# Fitting a minibinder to the loops of a glutathione peroxidase

A tryptophan sits in a loop of our target, a glutathione peroxidase from an Actinomycetota bacterium, with a methionine beside it. The other loops of the site offer a pair of phenylalanines, a leucine and a polar stretch carrying arginines. What should a 92-residue minibinder set against such a surface?

Target sequence: MTLKSIELKMIDGAKKTFADFSNGPVLVVNVASRCGLTPQYEALEELQKKYASKGFTVLGVPSGQFFQELADEQAISEYCSTTWGVTFPMTEKSKVNGRSRHALYKELVKAKDSSGKAGPVMWNFEKFLVLPTGEIKRFRPTTKPDDAAIIEAIEGAL

Starting binder: GYSEEFKKLMLEKANQLLKIAEELEKNSKNKFGMFIFKGWIKYAKLDYEDFDPNDLKAYLKGIIDFINELKDDAGDKYEEIVKLLKELIEKI

Structure prediction before any mutation:
Amino acid sequence: MTLKSIELKMIDGAKKTFADFSNGPVLVVNVASRCGLTPQYEALEELQKKYASKGFTVLGVPSGQFFQELADEQAISEYCSTTWGVTFPMTEKSKVNGRSRHALYKELVKAKDSSGKAGPVMWNFEKFLVLPTGEIKRFRPTTKPDDAAIIEAIEGAL
Amino acid sequence: GYSEEFKKLMLEKANQLLKIAEELEKNSKNKFGMFIFKGWIKYAKLDYEDFDPNDLKAYLKGIIDFINELKDDAGDKYEEIVKLLKELIEKI
């Protein structure tokens, strides 16, 4: 199965595939509404606004696995849009670790970070930049979305 | 699945680690880092059975990597934290 054929159910109920977002680079980020890292939502939205016209997409994946997400998708969507102005697409609430993890994350966690380490998602706001070539660049939760390494990787793929 | 012996060990060591994490969160100057450490232990304690063995090893090793970077903040608890995590990893 290629990444592009992976099915996604969006937070509004729409059914899509990863291909629907991946004509250009896609920054996939697992998120949670009650996390201390939620200020990153603002920076993620700024990336979306800056690069969307050039084919870049932020894809948010809400997850309750770190015990910091809201119970239902309507509450998650309302929180993100009203508190942080989020307009980038978000999937339904999904699992990012374990045997029942979303098929997208089964593939994403094979990617190594800059230290050469693959493996499970470690916390909320872990970032996977999927390039049109299929290459995946991985950034850990505390790396801000506007970090120079992320910006350079996006611009290099546009 | 995991053996009953491992399940007992996981519960025992995770509870010891959580007690340490709570003390560190209260007393460390890096309360946010210790809050995240606590969250990692809690997640492993509650959901480890949903990991295959290699993923659980990788997750626990990731916790060790984090606490190594925060060695000064962990203070005199650092060696105990690493020991407990390595004991779990060895028995997986």

Every structure and every effect on binding here comes from computation, not from experiment.

In the starting model, the binder meets the target with helix 2, helix 3 and the loop between them. Each step makes one change to the parent, meaning the best design so far, and is judged against it.

## The margins of the interface

We begin with Glu79Asp, which shortens an acidic side chain in helix 4 of the binder. Glu79 has no lasting contact with the target. Which word fits this variant's predicted binding: stronger or weaker?

Result: Neither; it is about equal, and the parent stays. Asp79 makes no lasting contact either, so the interface probably has little to respond to.

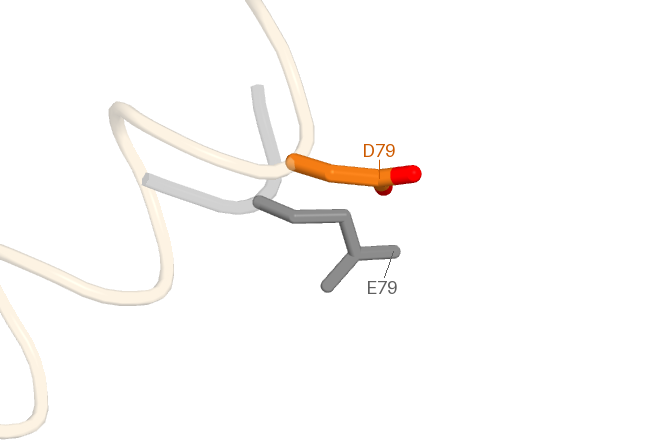
The binder's Glu79Asp change, with the old side chain gray and the new one orange; target residues, blue in the close-ups, are too distant to appear here. Only one of the repeated predictions is pictured each time, with dashes for its possible hydrogen bonds; the text goes by what most predictions agree on, which may be fewer bonds.

Gly62Ala adds a methyl group in helix 3, where the glycine only grazes the target's Met122. Can you tell me whether this makes a weaker binder?

Result: Yes, it is predicted to be weaker, and we keep glycine. Ala62 rests against Met122, and the binder's Phe35 settles against the target's Gln68. These added contacts do not explain the loss, though the methyl may crowd a close approach.

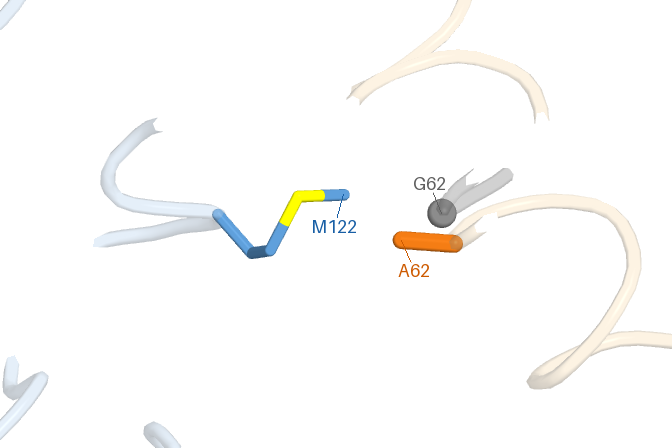
Gly62Ala, shown with the target's Met122.

Phe35Gly removes a ring from helix 2 that lightly brushes the target's Gln68. Is this variant worth making if you want tighter binding?

Result: Probably not; computed binding looks unchanged, so Phe35 stays. Gly35 has no persistent contact with the target, which suggests that the ring, for all its size, contributes little.

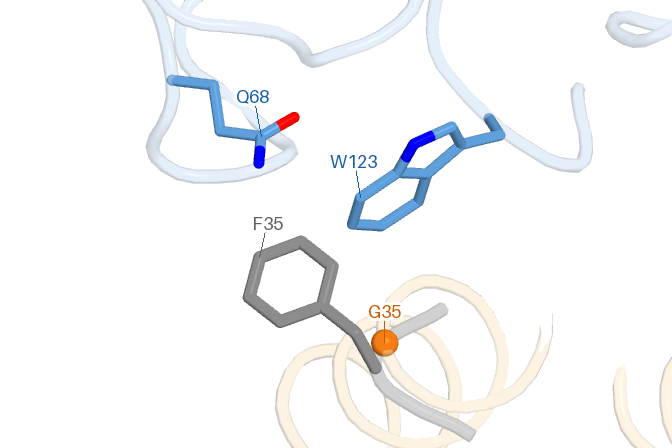
Phe35Gly, shown with the target's Gln68 and Trp123.

## The polar loop around the target's Arg99

Asp50Glu lengthens an acidic side chain at the end of helix 2. Asp50 lies against the target's Gly98 and hydrogen-bonds to its Ser100, while both its backbone and its side chain bond to the backbone of the target's Arg99. Stronger or weaker?

Result: Weaker, by prediction, and the change is dropped. Glu50 keeps the backbone-to-backbone bond and the bond to Ser100, but loses the Gly98 contact and the side-chain bond to Arg99. The extra methylene probably carries the carboxylate past the spot where this loop receives it best.

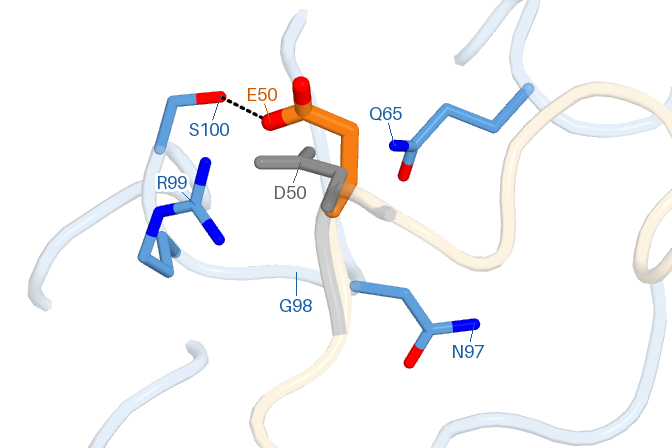
Asp50Glu, shown with the target's Gln65, Asn97, Gly98, Arg99 and Ser100.

Asp52Glu makes the same substitution in the binder's loop, where Asp52 just reaches the target's Arg99. Would you say this weakens the binder?

Result: Not weaker, just equivalent in the model, so the parent stands. Glu52 lies along Arg99 and forms a salt bridge with it. Why no gain? Perhaps the attraction only repays the cost of shedding water and ordering flexible side chains.

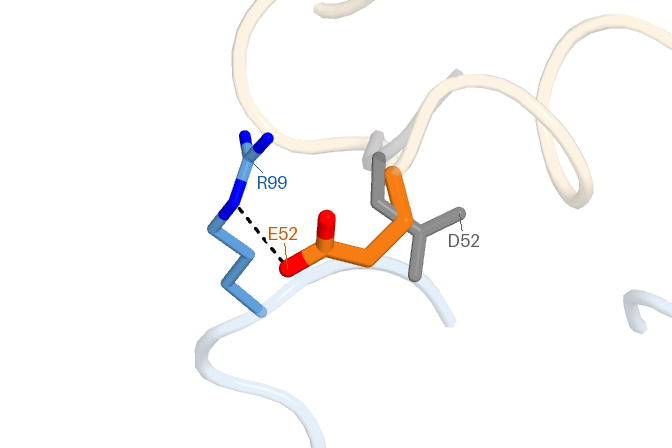
Asp52Glu, shown with the target's Arg99.

Phe51Tyr adds a hydroxyl to the neighboring loop residue. Phe51 nestles against the target's Asn97 and Pro120, and its backbone hydrogen-bonds to Arg99. Would you synthesize this one for tighter binding?

Result: No, it is predicted to bind far worse, and Phe51 stays. Tyr51 keeps those contacts, adds a hydrogen bond to Asn97 and touches the target's Gly98, but the binder's Asp55 comes away from Pro120. One reading is that making room for the hydroxyl disturbs the local fit by more than the new bond is worth.

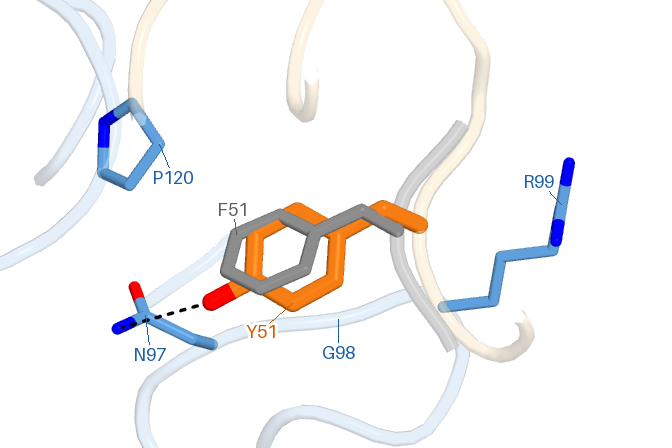
Phe51Tyr, shown with the target's Asn97, Gly98, Arg99 and Pro120.

## The target's Leu37 and Trp123, and the scaffold beyond

Phe32Leu trades a ring in helix 2 for a smaller, branched side chain. Phe32 leans on the target's Leu37. Which word do you pick, stronger or weaker?

Result: Stronger, by prediction, and this variant becomes the parent. Leu32 hardly meets Leu37, but elsewhere the binder's Tyr59 gains a hydrogen bond to the backbone of the target's Met122. Less bulk here may let the binder seat itself better.

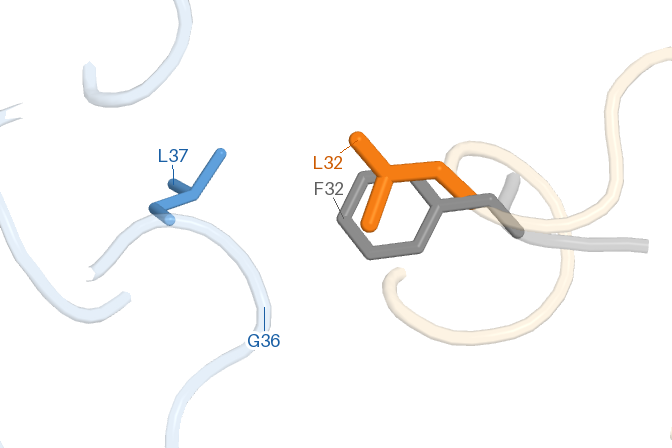
Phe32Leu, shown with the target's Gly36 and Leu37.

Leu88Ile moves a side-chain branch in helix 4, where Leu88 has no regular contact with the target. Might this give us a weaker binder?

Result: No, the prediction is about level, and we keep Leu88. The isoleucine does not engage the target either, and the scaffold presumably tolerates both isomers.

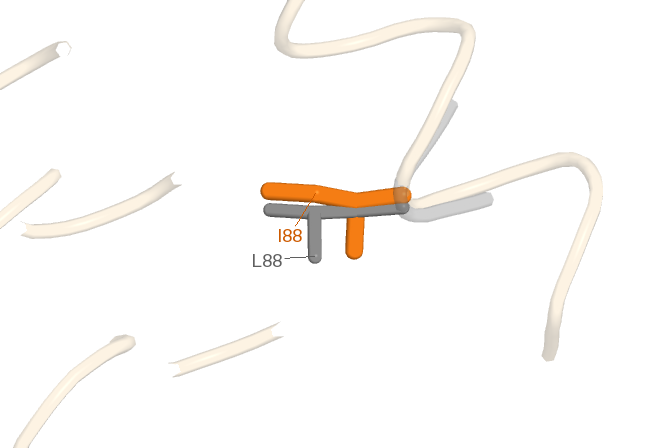
Leu88Ile, with no target residue near enough to be drawn.

Trp40Met replaces a rigid indole in helix 2 with a flexible thioether. In the parent, Trp40 presses against the target's Trp123 and hydrogen-bonds to the backbone of its Met122. Is this worth making for a tighter grip?

Result: Yes, very likely; predicted binding is far stronger, and the new parent carries both Phe32Leu and Trp40Met. Met40 gives up the hydrogen bond but fits against both Met122 and Trp123. The binder's Leu32 now meets the target's Gly36, and the binder's Ile36 reaches the target's Leu37. A slim, pliable side chain plausibly lets this part of the helix lie closer.

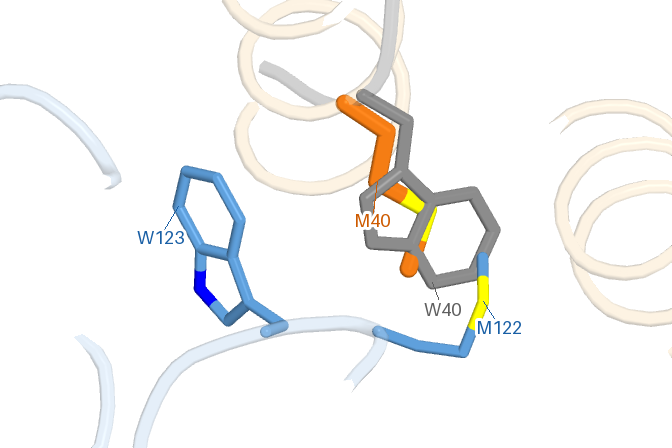
Trp40Met, shown with the target's Met122 and Trp123.

## The target's phenylalanine pair and the other loops

Glu49Lys reverses a charge in helix 2. Glu49 hydrogen-bonds through its backbone to the target's Arg99. Should we expect stronger or weaker binding?

Result: Neither; the two are computed to be about equal, and Glu49 remains. Lys49 loses the bond and only skims Arg99, so neither that bond nor the negative charge seems to matter much.

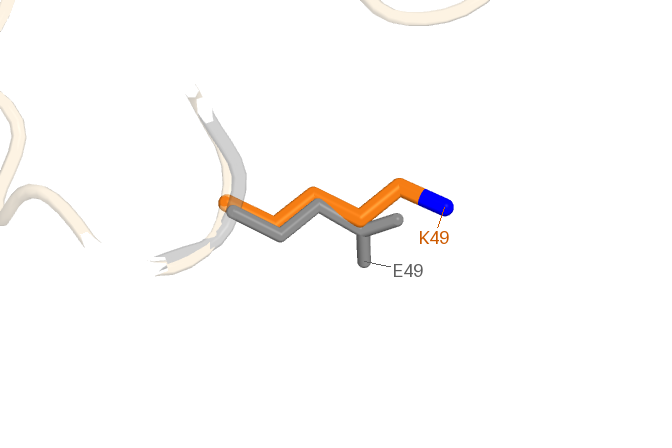
Glu49Lys, with no target residue near enough to be drawn.

Tyr43Gln puts an amide in place of a phenol in helix 2. Tyr43 lies across the target's Gln65, Phe66 and Phe67 and hydrogen-bonds to its Asn97. Can you tell me whether the binder gets weaker?

Result: Yes, far weaker in the prediction, so we keep tyrosine. Gln43 still touches Phe66 and bonds to Asn97, and it adds a bond to the backbone of Gln65, but the packing against Gln65 and Phe67 is gone. The binder also loses the contacts it gained with the two accepted changes, at Leu32, Ile36 and Tyr59. Its Phe35 and Lys42 now meet the target's Trp123 and Phe67, respectively, but these contacts apparently cannot replace the ring's broad surface.

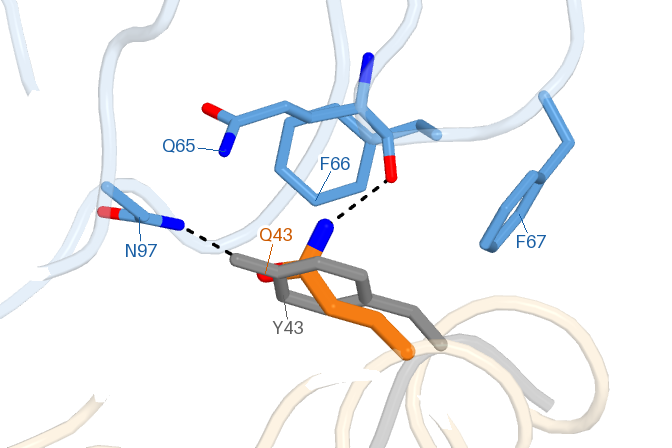
Tyr43Gln, shown with the target's Gln65, Phe66, Phe67 and Asn97.

Asp47Glu extends a helix 2 side chain that has only glancing contact with the target's Gln65 and Phe67. Does it merit synthesis if tighter binding is the goal?

Result: Probably not; modelled binding looks unchanged, and the parent stays. Glu47 merely brushes Phe67, so the added reach seems to find no useful partner.

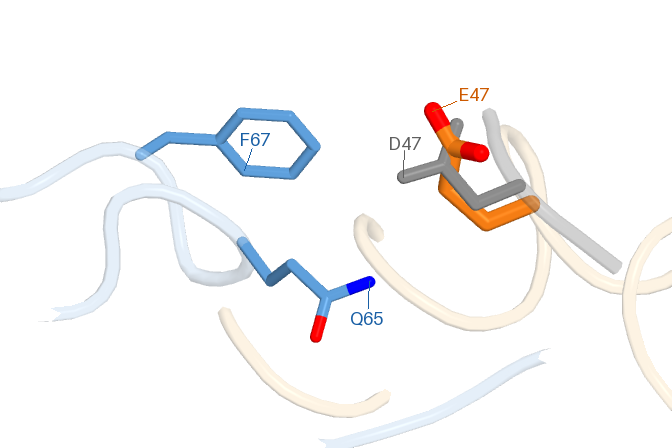
Asp47Glu, shown with the target's Gln65 and Phe67.

Ile63Lys puts a charge into helix 3, where Ile63 makes faint contact with the target's Met122. What is your call, stronger or weaker?

Result: Weaker, as computed, and Ile63 is retained. Lys63 touches Met122 just as faintly, so the contacts offer no explanation. Possibly the isoleucine supports the binder's own packing.

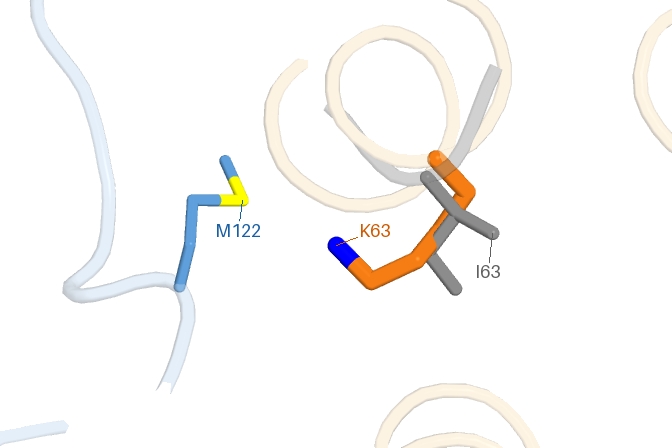
Ile63Lys, shown with the target's Met122.

Tyr43Ala leaves a methyl group in place of the ring that covers the target's Gln65, Phe66 and Phe67 and bonds to its Asn97. Do you suppose this makes a weaker binder?

Result: Yes, it is predicted to be weaker, and Tyr43 stays. Ala43 still touches both phenylalanines, and the binder's Lys42 comes against Phe67, but the Gln65 contact and the Asn97 bond vanish. Why is the loss milder than with glutamine? Perhaps a small nonpolar group leaves the binder's seating intact, while the amide disturbs it. Neither supplies tyrosine's combination of ring and hydroxyl.

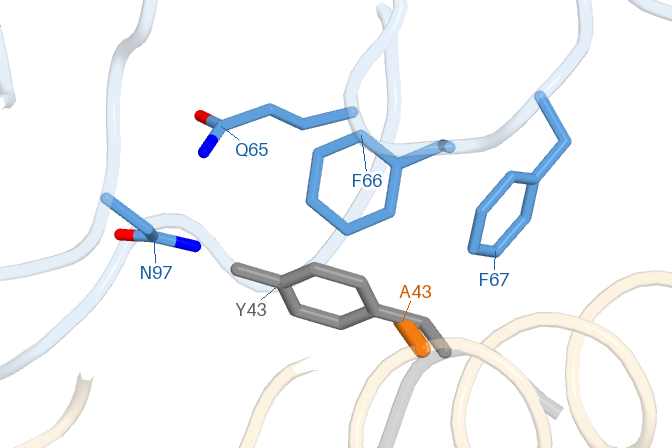
Tyr43Ala, shown with the target's Gln65, Phe66, Phe67 and Asn97.

Ala58Ile enlarges a helix 3 residue that scarcely reaches the target's Pro120. Is this variant worth making for tighter binding?

Result: Probably not; predicted binding is about the same, so Ala58 remains. Ile58 does sit against Pro120, but the binder's Phe51, Asp55 and Tyr59 already cover that proline, which may leave little to gain.

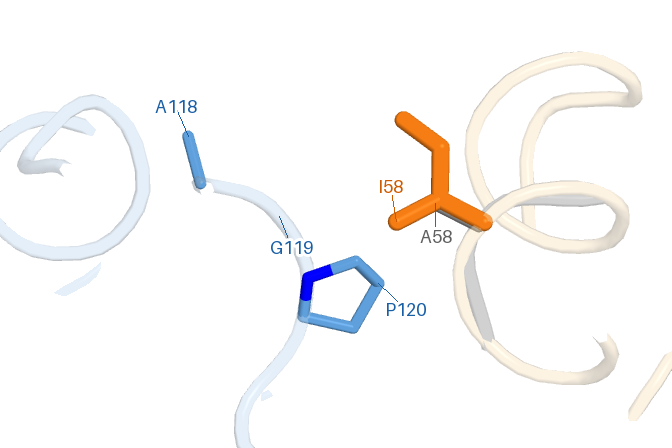
Ala58Ile, shown with the target's Ala118, Gly119 and Pro120.

## The interface as a whole

The best design carries Phe32Leu and Trp40Met. It is predicted to bind far better than the starting binder, and its interface is modelled with confidence.

Final binder: GYSEEFKKLMLEKANQLLKIAEELEKNSKNKLGMFIFKGMIKYAKLDYEDFDPNDLKAYLKGIIDFINELKDDAGDKYEEIVKLLKELIEKI

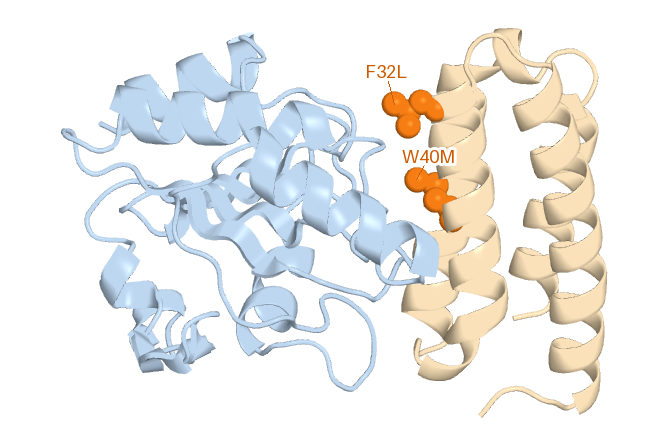
The final complex, with the target pale blue, the binder pale orange and the changed side chains, Leu32 and Met40, as orange spheres.

So what does this target want? Facing its Gly36, Leu37, Met122 and Trp123, the predictions favor medium-sized nonpolar side chains over large rings: leucine at binder position 32 and methionine at 40. Elsewhere they favor aromatics, with the binder's Tyr43 across the phenylalanine pair and its Phe51 against the target's Asn97 and Pro120. The polar loop is better served by a short aspartate at binder position 50.

The binder's Ile36, Leu46 and Tyr59 add further packing, and its Asp55 and Asp65 form salt bridges with the target's Arg101 and Lys117, respectively, though no step tests these positions.

The predictions argue against losing the ring at binder position 43, lengthening 50, adding a hydroxyl at 51, adding a methyl at 62 or putting lysine at 63. Extra contacts at 52 and 58 bring no clear computed gain. Across these steps, a side chain's fit appears to count for more than an added hydrogen bond or salt bridge.